# Mutating a nanobody against a bacterial low-complexity protein

The target, a bacterial low-complexity protein or possibly one domain of it: MSQNCPGCNLQGVDLGEASLMRANLAGANLSNAKLTRANLKWANLKGANLTGADLSGANLAGADLAGANLERANLTGANLEQTNLRGATIDGAIGLDLEKAIR

The starting nanobody: QVQLQESGGGVVGPGGSLRLACAFSGRTSSLQLLAWFRQTPGEERDFVAAIFVANGFISYGDFVEGRFTITRDNAKNTVNLQMNFLKPEDTADYYCAASTSSQSIHKYDYWGQGTQVTVSS

In silico complex, binder last:
Amino acid sequence: MSQNCPGCNLQGVDLGEASLMRANLAGANLSNAKLTRANLKWANLKGANLTGADLSGANLAGADLAGANLERANLTGANLEQTNLRGATIDGAIGLDLEKAIR
Amino acid sequence: QVQLQESGGGVVGPGGSLRLACAFSGRTSSLQLLAWFRQTPGEERDFVAAIFVANGFISYGDFVEGRFTITRDNAKNTVNLQMNFLKPEDTADYYCAASTSSQSIHKYDYWGQGTQVTVSS
Repeated sequence: MSQNCPGCNLQGVDLGEASLMRANLAGANLSNAKLTRANLKWANLKGANLTGADLSGANLAGADLAGANLERANLTGANLEQTNLRGATIDGAIGLDLEKAIR
Repeated sequence: QVQLQESGGGVVGPGGSLRLACAFSGRTSSLQLLAWFRQTPGEERDFVAAIFVANGFISYGDFVEGRFTITRDNAKNTVNLQMNFLKPEDTADYYCAASTSSQSIHKYDYWGQGTQVTVSS
């Protein structure tokens, strides 16, 4: 429905502090988006383009980022507990703490 | 040029519901982002909800917690906010806003005059 937007073009959009829990953003273009402190718990981000996105302080607990592109993304302070990063591209990502993520 | 007029505010008890409406007039075809904000005296405006015109994507503020729903009626040139399970903390002036840009859910070109919502026991 309203937070069901697979493949959406949200490139460069400032979504800071947005509540996106359980949102379906599979395949969305979120390159260079500002997602600072956004709530993305359990969101579906499979195959999403997050290149250069600012995810600092975002809550990604339980989110599915399988196959997502996180190149040069800023993940400083992001909560990655149980985050699925299988197959994700992470070259140049900042602040990525994989200790609690699923690879 | 775009004019916005809110309606539907009022007084309701805790747990109650209200439906706010925002009517747009003027050159509305250029709008890309439609939103609601709220403000209590002495505080900064709080983001409540936004809807992207091009793709229908919706974002809510964290305090909404699933209690509010933003909808758009293209035929009536309105954007509405259904507010359920209202709490005293929801007491505020509610403003609709619109932008010709979709670059930020926090920046808007046009604002309404506001409608008061009061939640009291």

The site is a stretch of loops near the target's N-terminus. From CDR2, the binder's Phe52, Asn55 and Phe57 cover a mostly nonpolar patch made of target Cys5, Cys8, Leu10, Val13, Leu15, Leu20 and Leu25. CDR3 hydrogen-bonds to target Asp14 and Gly16, and the backbone of framework Tyr60 pairs with that of target Ser19.

Numbering runs sequentially along each chain, with no antibody scheme. All structures and outcomes here are model predictions, not experimental results.

## Asn55Leu

Carrying Asn55Leu, the binder is predicted to attach more firmly. In CDR2, Asn55 lies against target Cys5 and Cys8, whereas leucine settles on Leu10. Binder Phe57 loses touch with target Leu15, but swapping an amide for a hydrocarbon beside a nonpolar patch plausibly helps in this design. Leu55 is carried forward.

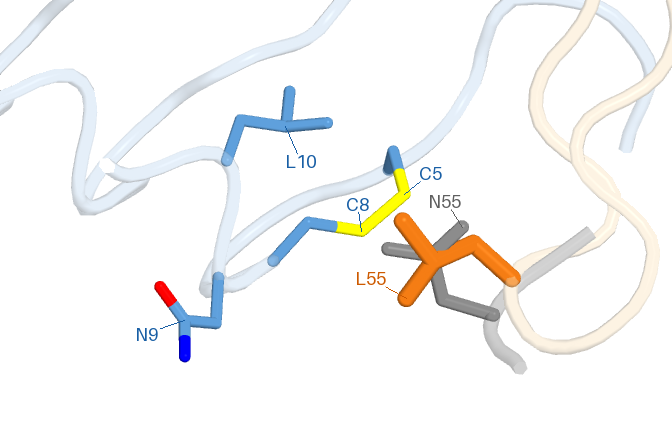
Asn55Leu beside target Cys5, Cys8, Asn9 and Leu10, with the old side chain gray, the new one orange and target residues blue. In every panel, a dashed line is a polar contact in that particular model; the text counts only contacts that most of the models share.

## Ser104His

Against the best design so far, Ser104His loses heavily on predicted affinity. Ser104, in CDR3, sits against target Asp14 and hydrogen-bonds to it. The mutant has no reliable bound structure, so I can only guess that a ring is too bulky where a small hydroxyl fits.

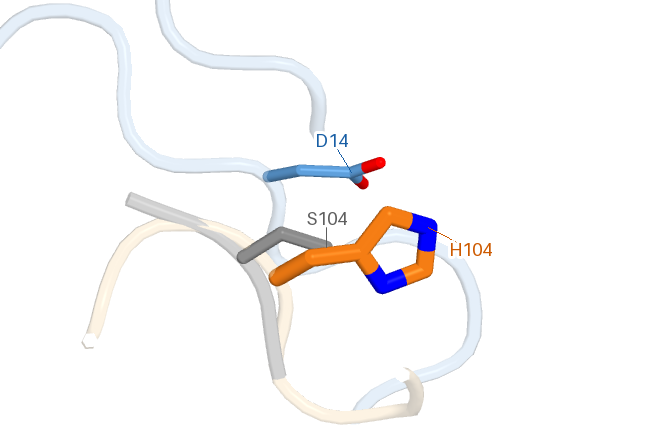
Ser104His with target Asp14.

## Phe57Val

With Phe57Val, predicted binding goes down sharply. The binder's Phe57 ring spans target Gln3, Cys5, Leu10, Leu20 and Leu25, and without it no convincing complex emerges. Valine is hydrophobic too, but probably much too short to cover that surface.

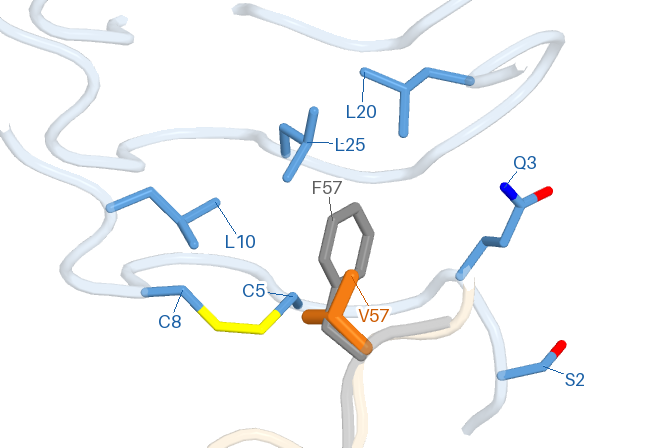
Phe57Val laid onto the earlier design's pose, with target Ser2, Gln3, Cys5, Cys8, Leu10, Leu20 and Leu25.

## Gly56Leu

The modelled interface of Gly56Leu is about as good as that of the best design so far. Gly56 in CDR2 only grazes target Ser2, and leucine merely brushes Met1 and Ser2. The added side chain seems to find little to grip, so glycine stays.

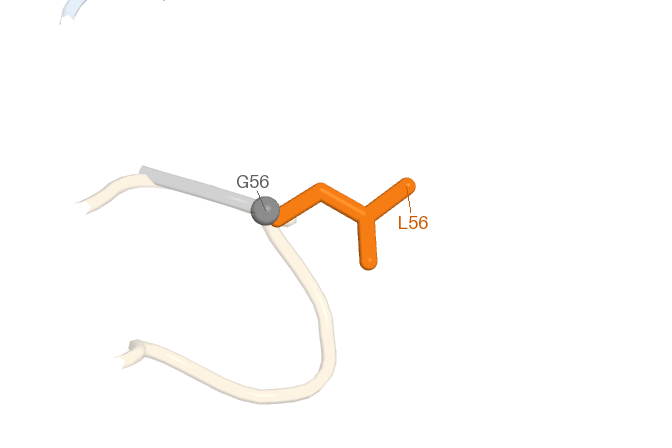
Gly56Leu, with no target residue close enough to be drawn.

## Ser104Tyr

Predicted affinity after Ser104Tyr is greatly reduced. In place of serine's hydrogen bond to target Asp14, there is no dependable pose to inspect. Tyrosine has a hydroxyl, but at the far end of a large ring, so it presumably cannot stand in for serine's.

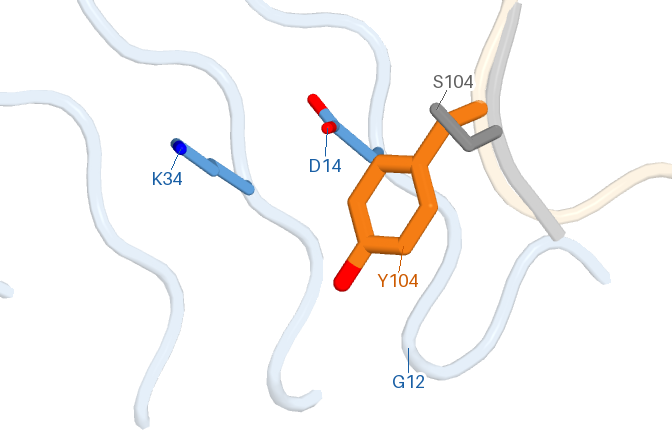
Ser104Tyr laid onto the earlier design's pose, with target Gly12, Asp14 and Lys34.

## His106Gln

Carrying His106Gln, the binder is expected to hold on far less firmly. Glutamine keeps the hydrogen bond that this CDR3 histidine makes to the backbone of target Gly16. Elsewhere, binder Ile58 loses a backbone hydrogen bond to target Gln3. The ring's shape may matter, but these contacts don't account for so large a drop.

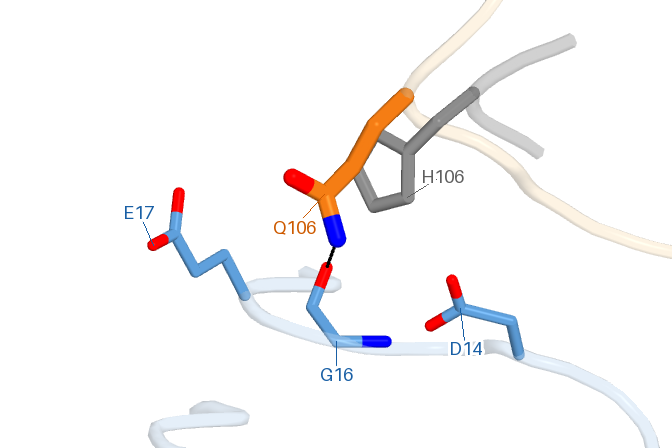
His106Gln with target Asp14, Gly16 and Glu17.

## Leu55Phe

Leu55Phe loses to the best design so far on computed affinity. The ring keeps leucine's contact with target Leu10 and adds Cys5 and Cys8, while binder Phe52 also reaches Leu10. The contacts don't explain the loss, and it's a useful reminder that touching more of the target need not mean fitting it better.

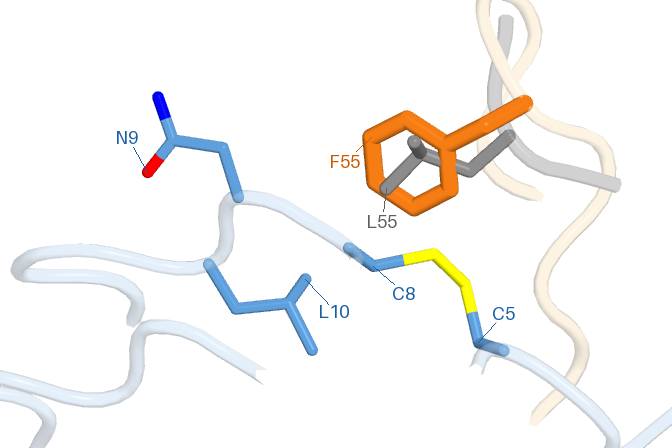
Leu55Phe with target Cys5, Cys8, Asn9 and Leu10.

## Ile105Arg

With Ile105Arg, modelled binding falls steeply. Ile105 in CDR3 pairs its backbone with that of target Asp14 and rests its side chain on Leu15 and Ala18. The mutant cannot be placed with confidence, probably because a long, charged side chain suits that nonpolar spot poorly.

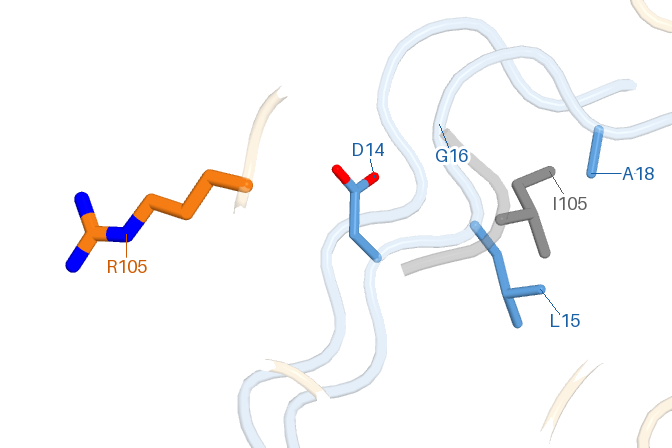
Ile105Arg laid onto the earlier design's pose, with target Asp14, Leu15, Gly16 and Ala18.

## Ile105Leu

The predicted interface of Ile105Leu is worse than that of the best design so far. Leucine keeps the backbone bond to target Asp14 and the packing on Leu15, but misses Ala18. Binder Ile58 also loses its bond to target Gln3. Since the two side chains are isomers, the position appears sensitive to shape as well as hydrophobicity.

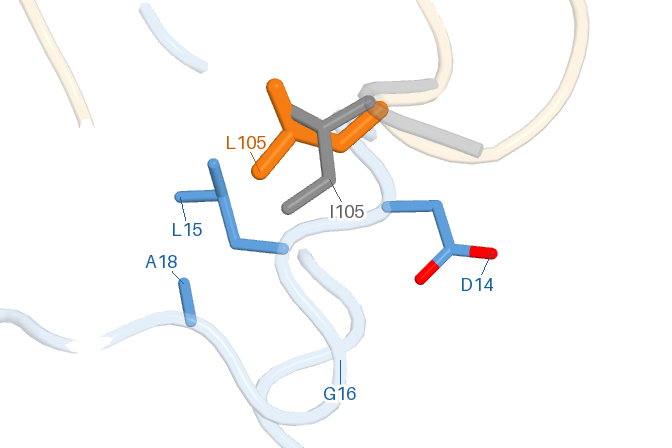
Ile105Leu with target Asp14, Leu15, Gly16 and Ala18.

## His106Arg

Computed affinity after His106Arg is reduced. Arginine preserves the hydrogen bond to the backbone of target Gly16 and adds a salt bridge with Glu17, while the bond from binder Ile58 to target Gln3 again disappears. The charge pair might be why arginine suffers less than glutamine, but neither matches histidine.

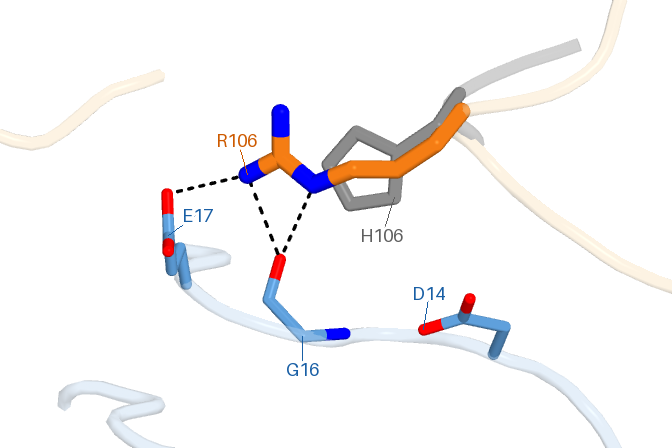
His106Arg with target Asp14, Gly16 and Glu17.

## Ser104Asn

Carrying Ser104Asn, the binder is predicted to attach less firmly. Like serine, asparagine lies against target Asp14 and hydrogen-bonds to it, so the contacts show no obvious fault. A size limit would fit the series: serine does best, the somewhat larger amide does worse, and the rings do much worse.

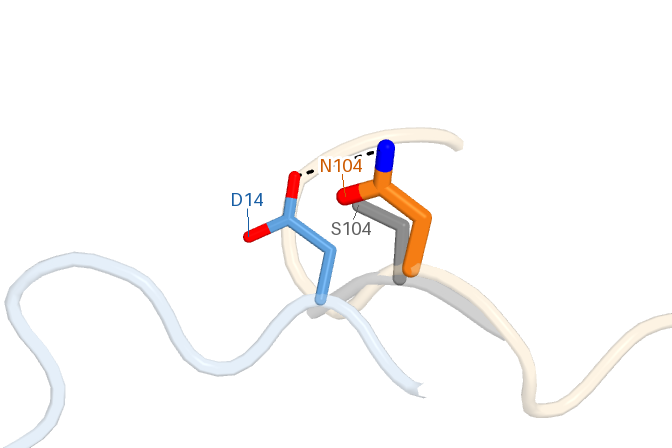
Ser104Asn with target Asp14.

## Ser102Tyr

Against the best design so far, Ser102Tyr loses on expected affinity. Ser102 in CDR3 only skims target Val13, and tyrosine makes real contact with it. Over in CDR2, though, Phe57 lets go of target Leu25 and Ile58 loses its bond to Gln3. The local gain may come at the cost of how the rest of the binder sits.

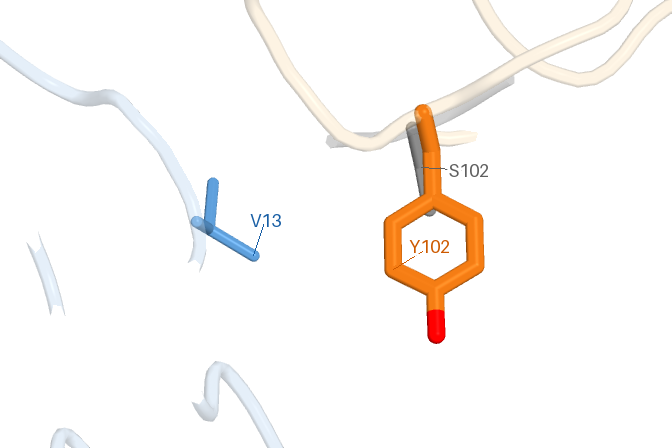
Ser102Tyr with target Val13.

## Ile105Val

With Ile105Val, predicted binding drops a long way. Valine keeps isoleucine's branching but is one carbon shorter, and the mutant yields no trustworthy complex. Together with the leucine result, this suggests that covering target Leu15 and Ala18 takes both the length and the shape of isoleucine.

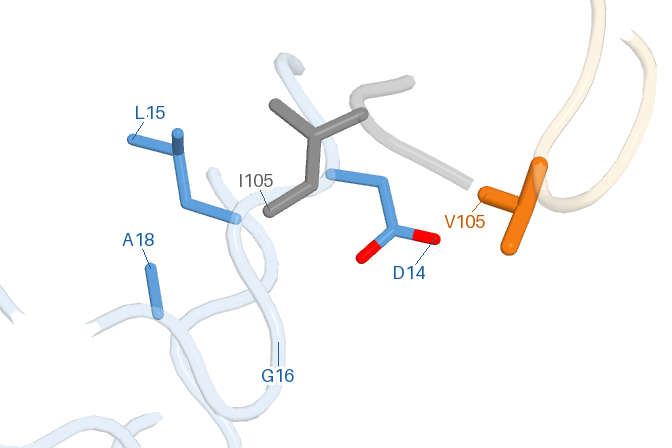
Ile105Val laid onto the earlier design's pose, with target Asp14, Leu15, Gly16 and Ala18.

## Ile58Ala

The modelled interface of Ile58Ala is better than that of the best design so far. Ile58 in CDR2 has a backbone hydrogen bond to target Gln3, which alanine only grazes. In exchange, binder Phe52 gains target Leu10 and Tyr60 comes to rest on Gln3. A smaller side chain may let its neighbours settle in.

The Gln3 bond is evidently dispensable, so I wouldn't blame the earlier losses on it alone. Ala58 is kept alongside Leu55.

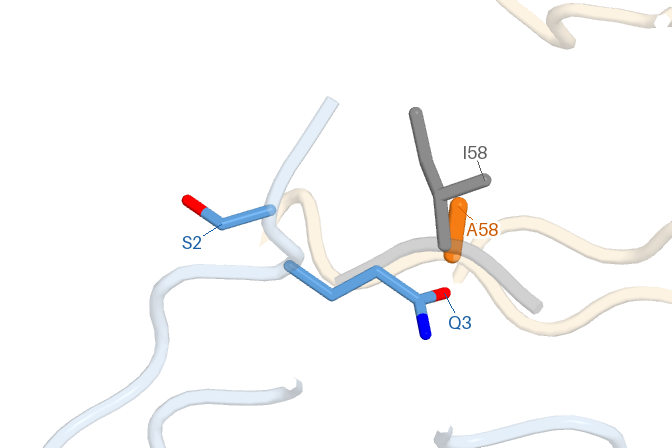
Ile58Ala with target Ser2 and Gln3.

## Phe57Leu

Expected affinity after Phe57Leu is much reduced. Leucine still touches target Gln3, Cys5 and Leu10, but no longer reaches Leu20 or Leu25. That points to the ring's reach across the nonpolar patch as what this position needs.

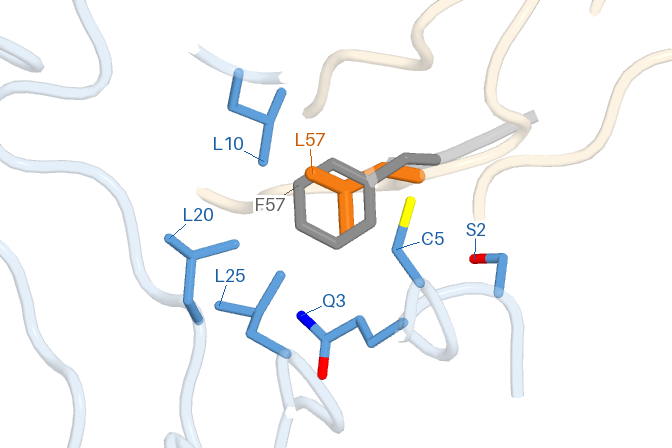
Phe57Leu with target Ser2, Gln3, Cys5, Leu10, Leu20 and Leu25.

## Phe57Ser

Carrying Phe57Ser, the binder is predicted to attach far more weakly. No credible bound arrangement is found. Serine is small and polar, so it would presumably leave target Leu10, Leu20 and Leu25 without the cover that phenylalanine provides.

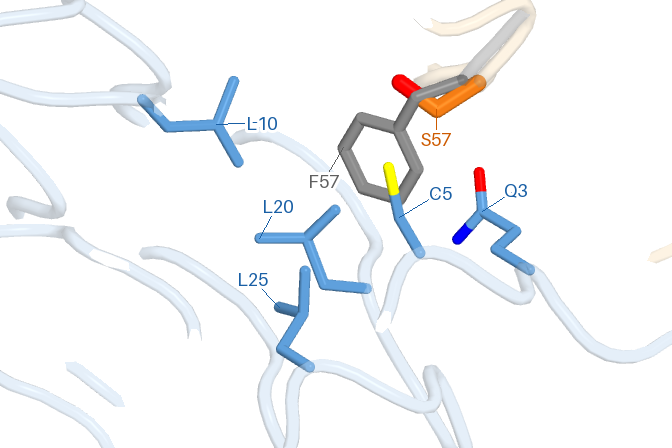
Phe57Ser laid onto the earlier design's pose, with target Gln3, Cys5, Leu10, Leu20 and Leu25.

## Ala58Tyr

Ala58Tyr loses to the best design so far on modelled affinity. Tyrosine leans on target Gln3, which alanine hardly meets, and binder Asp62 gains a hydrogen bond to target Ser19. However, binder Tyr60 loses its own contact with Gln3. Alanine now outdoes both isoleucine and tyrosine, suggesting that bulk here gets in the way.

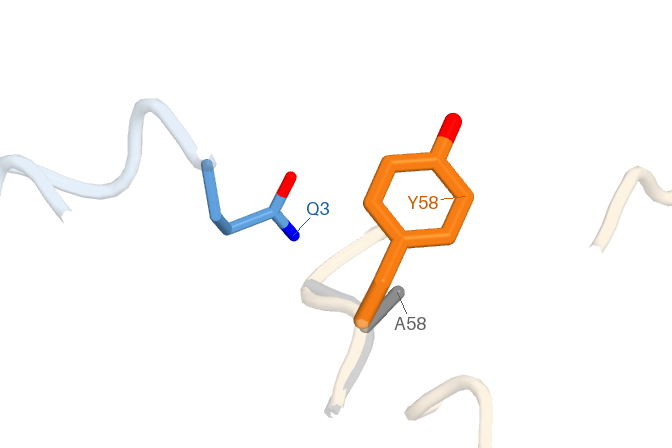
Ala58Tyr with target Gln3.

## Ser59Pro

With Ser59Pro, predicted binding goes up a great deal. Ser59 in CDR2 sits loosely near target Gln3, Leu15, Ala18, Ser19 and Leu20, whereas proline presses against Leu15. Binder Tyr60 comes off Gln3, so that contact isn't essential either.

Proline's nonpolar ring likely suits this leucine better than a hydroxyl does. It may also stiffen the backbone between binder Phe57 and Tyr60, though this mutant can't separate the two effects. Pro59 joins Leu55 and Ala58.

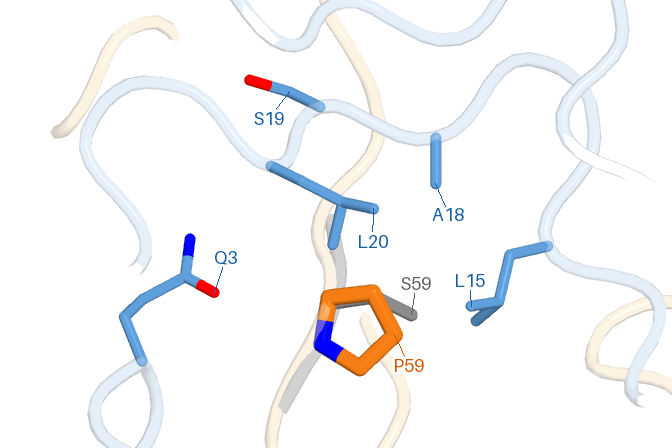
Ser59Pro with target Gln3, Leu15, Ala18, Ser19 and Leu20.

## Leu55Asn

The predicted interface of Leu55Asn is about equal to that of the best design so far. Leucine here contacts target Cys8 and Leu10. The restored asparagine returns to Cys5 and Cys8, and binder Phe57 regains target Leu15. Leucine's earlier advantage thus seems to depend on context and is no longer apparent with Ala58 and Pro59 present. The tie leaves Leu55 in place.

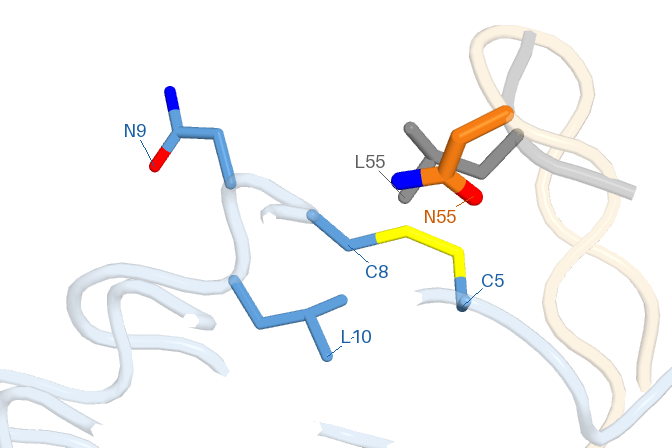
Leu55Asn with target Cys5, Cys8, Asn9 and Leu10.

## The resulting design

The best design overall is Asn55Leu + Ile58Ala + Ser59Pro: QVQLQESGGGVVGPGGSLRLACAFSGRTSSLQLLAWFRQTPGEERDFVAAIFVALGFAPYGDFVEGRFTITRDNAKNTVNLQMNFLKPEDTADYYCAASTSSQSIHKYDYWGQGTQVTVSS

It is predicted to bind far better than the starting nanobody, and its interface is modelled with confidence. In this complex, binder Ala58 pairs backbone to backbone with target Ser2, and framework Asp62 hydrogen-bonds to target Asn39.

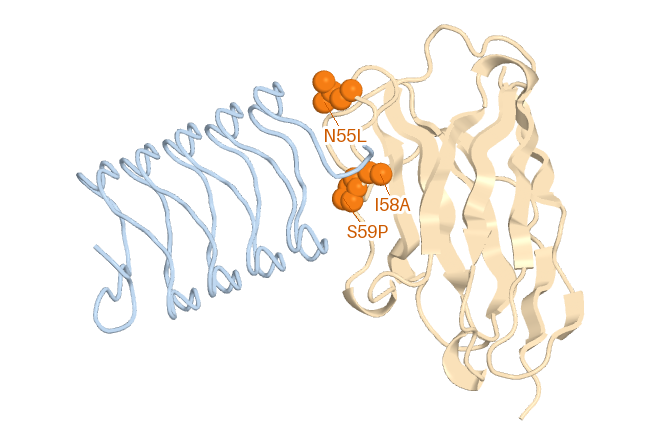
The whole final complex, with the target pale blue, the binder pale orange and the side chains that differ from the start as orange spheres.

## What this target wants from a binder

The predictions favor well-shaped nonpolar cover from CDR2. Keep the large ring of binder Phe57 across target Leu10, Leu20 and Leu25, with a small residue at 58 and proline at 59 against target Leu15. Binder Phe52 also covers the patch, although it was never varied. Position 55 accepts leucine or asparagine once Ala58 and Pro59 are present, and leucine at 56 adds nothing.

They also favor the original CDR3. The backbones of binder Gln103 and Ile105 pair with target Asp14, the Ile105 side chain sits on Leu15, and His106 bonds to the Gly16 backbone. Serine is preferred at 104, even though its own bond to Asp14 is not seen in the final complex.

Avoid shrinking binder Phe57, enlarging Ser104, replacing Ile105 or His106 even with plausible substitutes, or adding aromatic bulk at 55, 58 or 102. In these models, an extra contact or salt bridge is no guarantee of a better fit.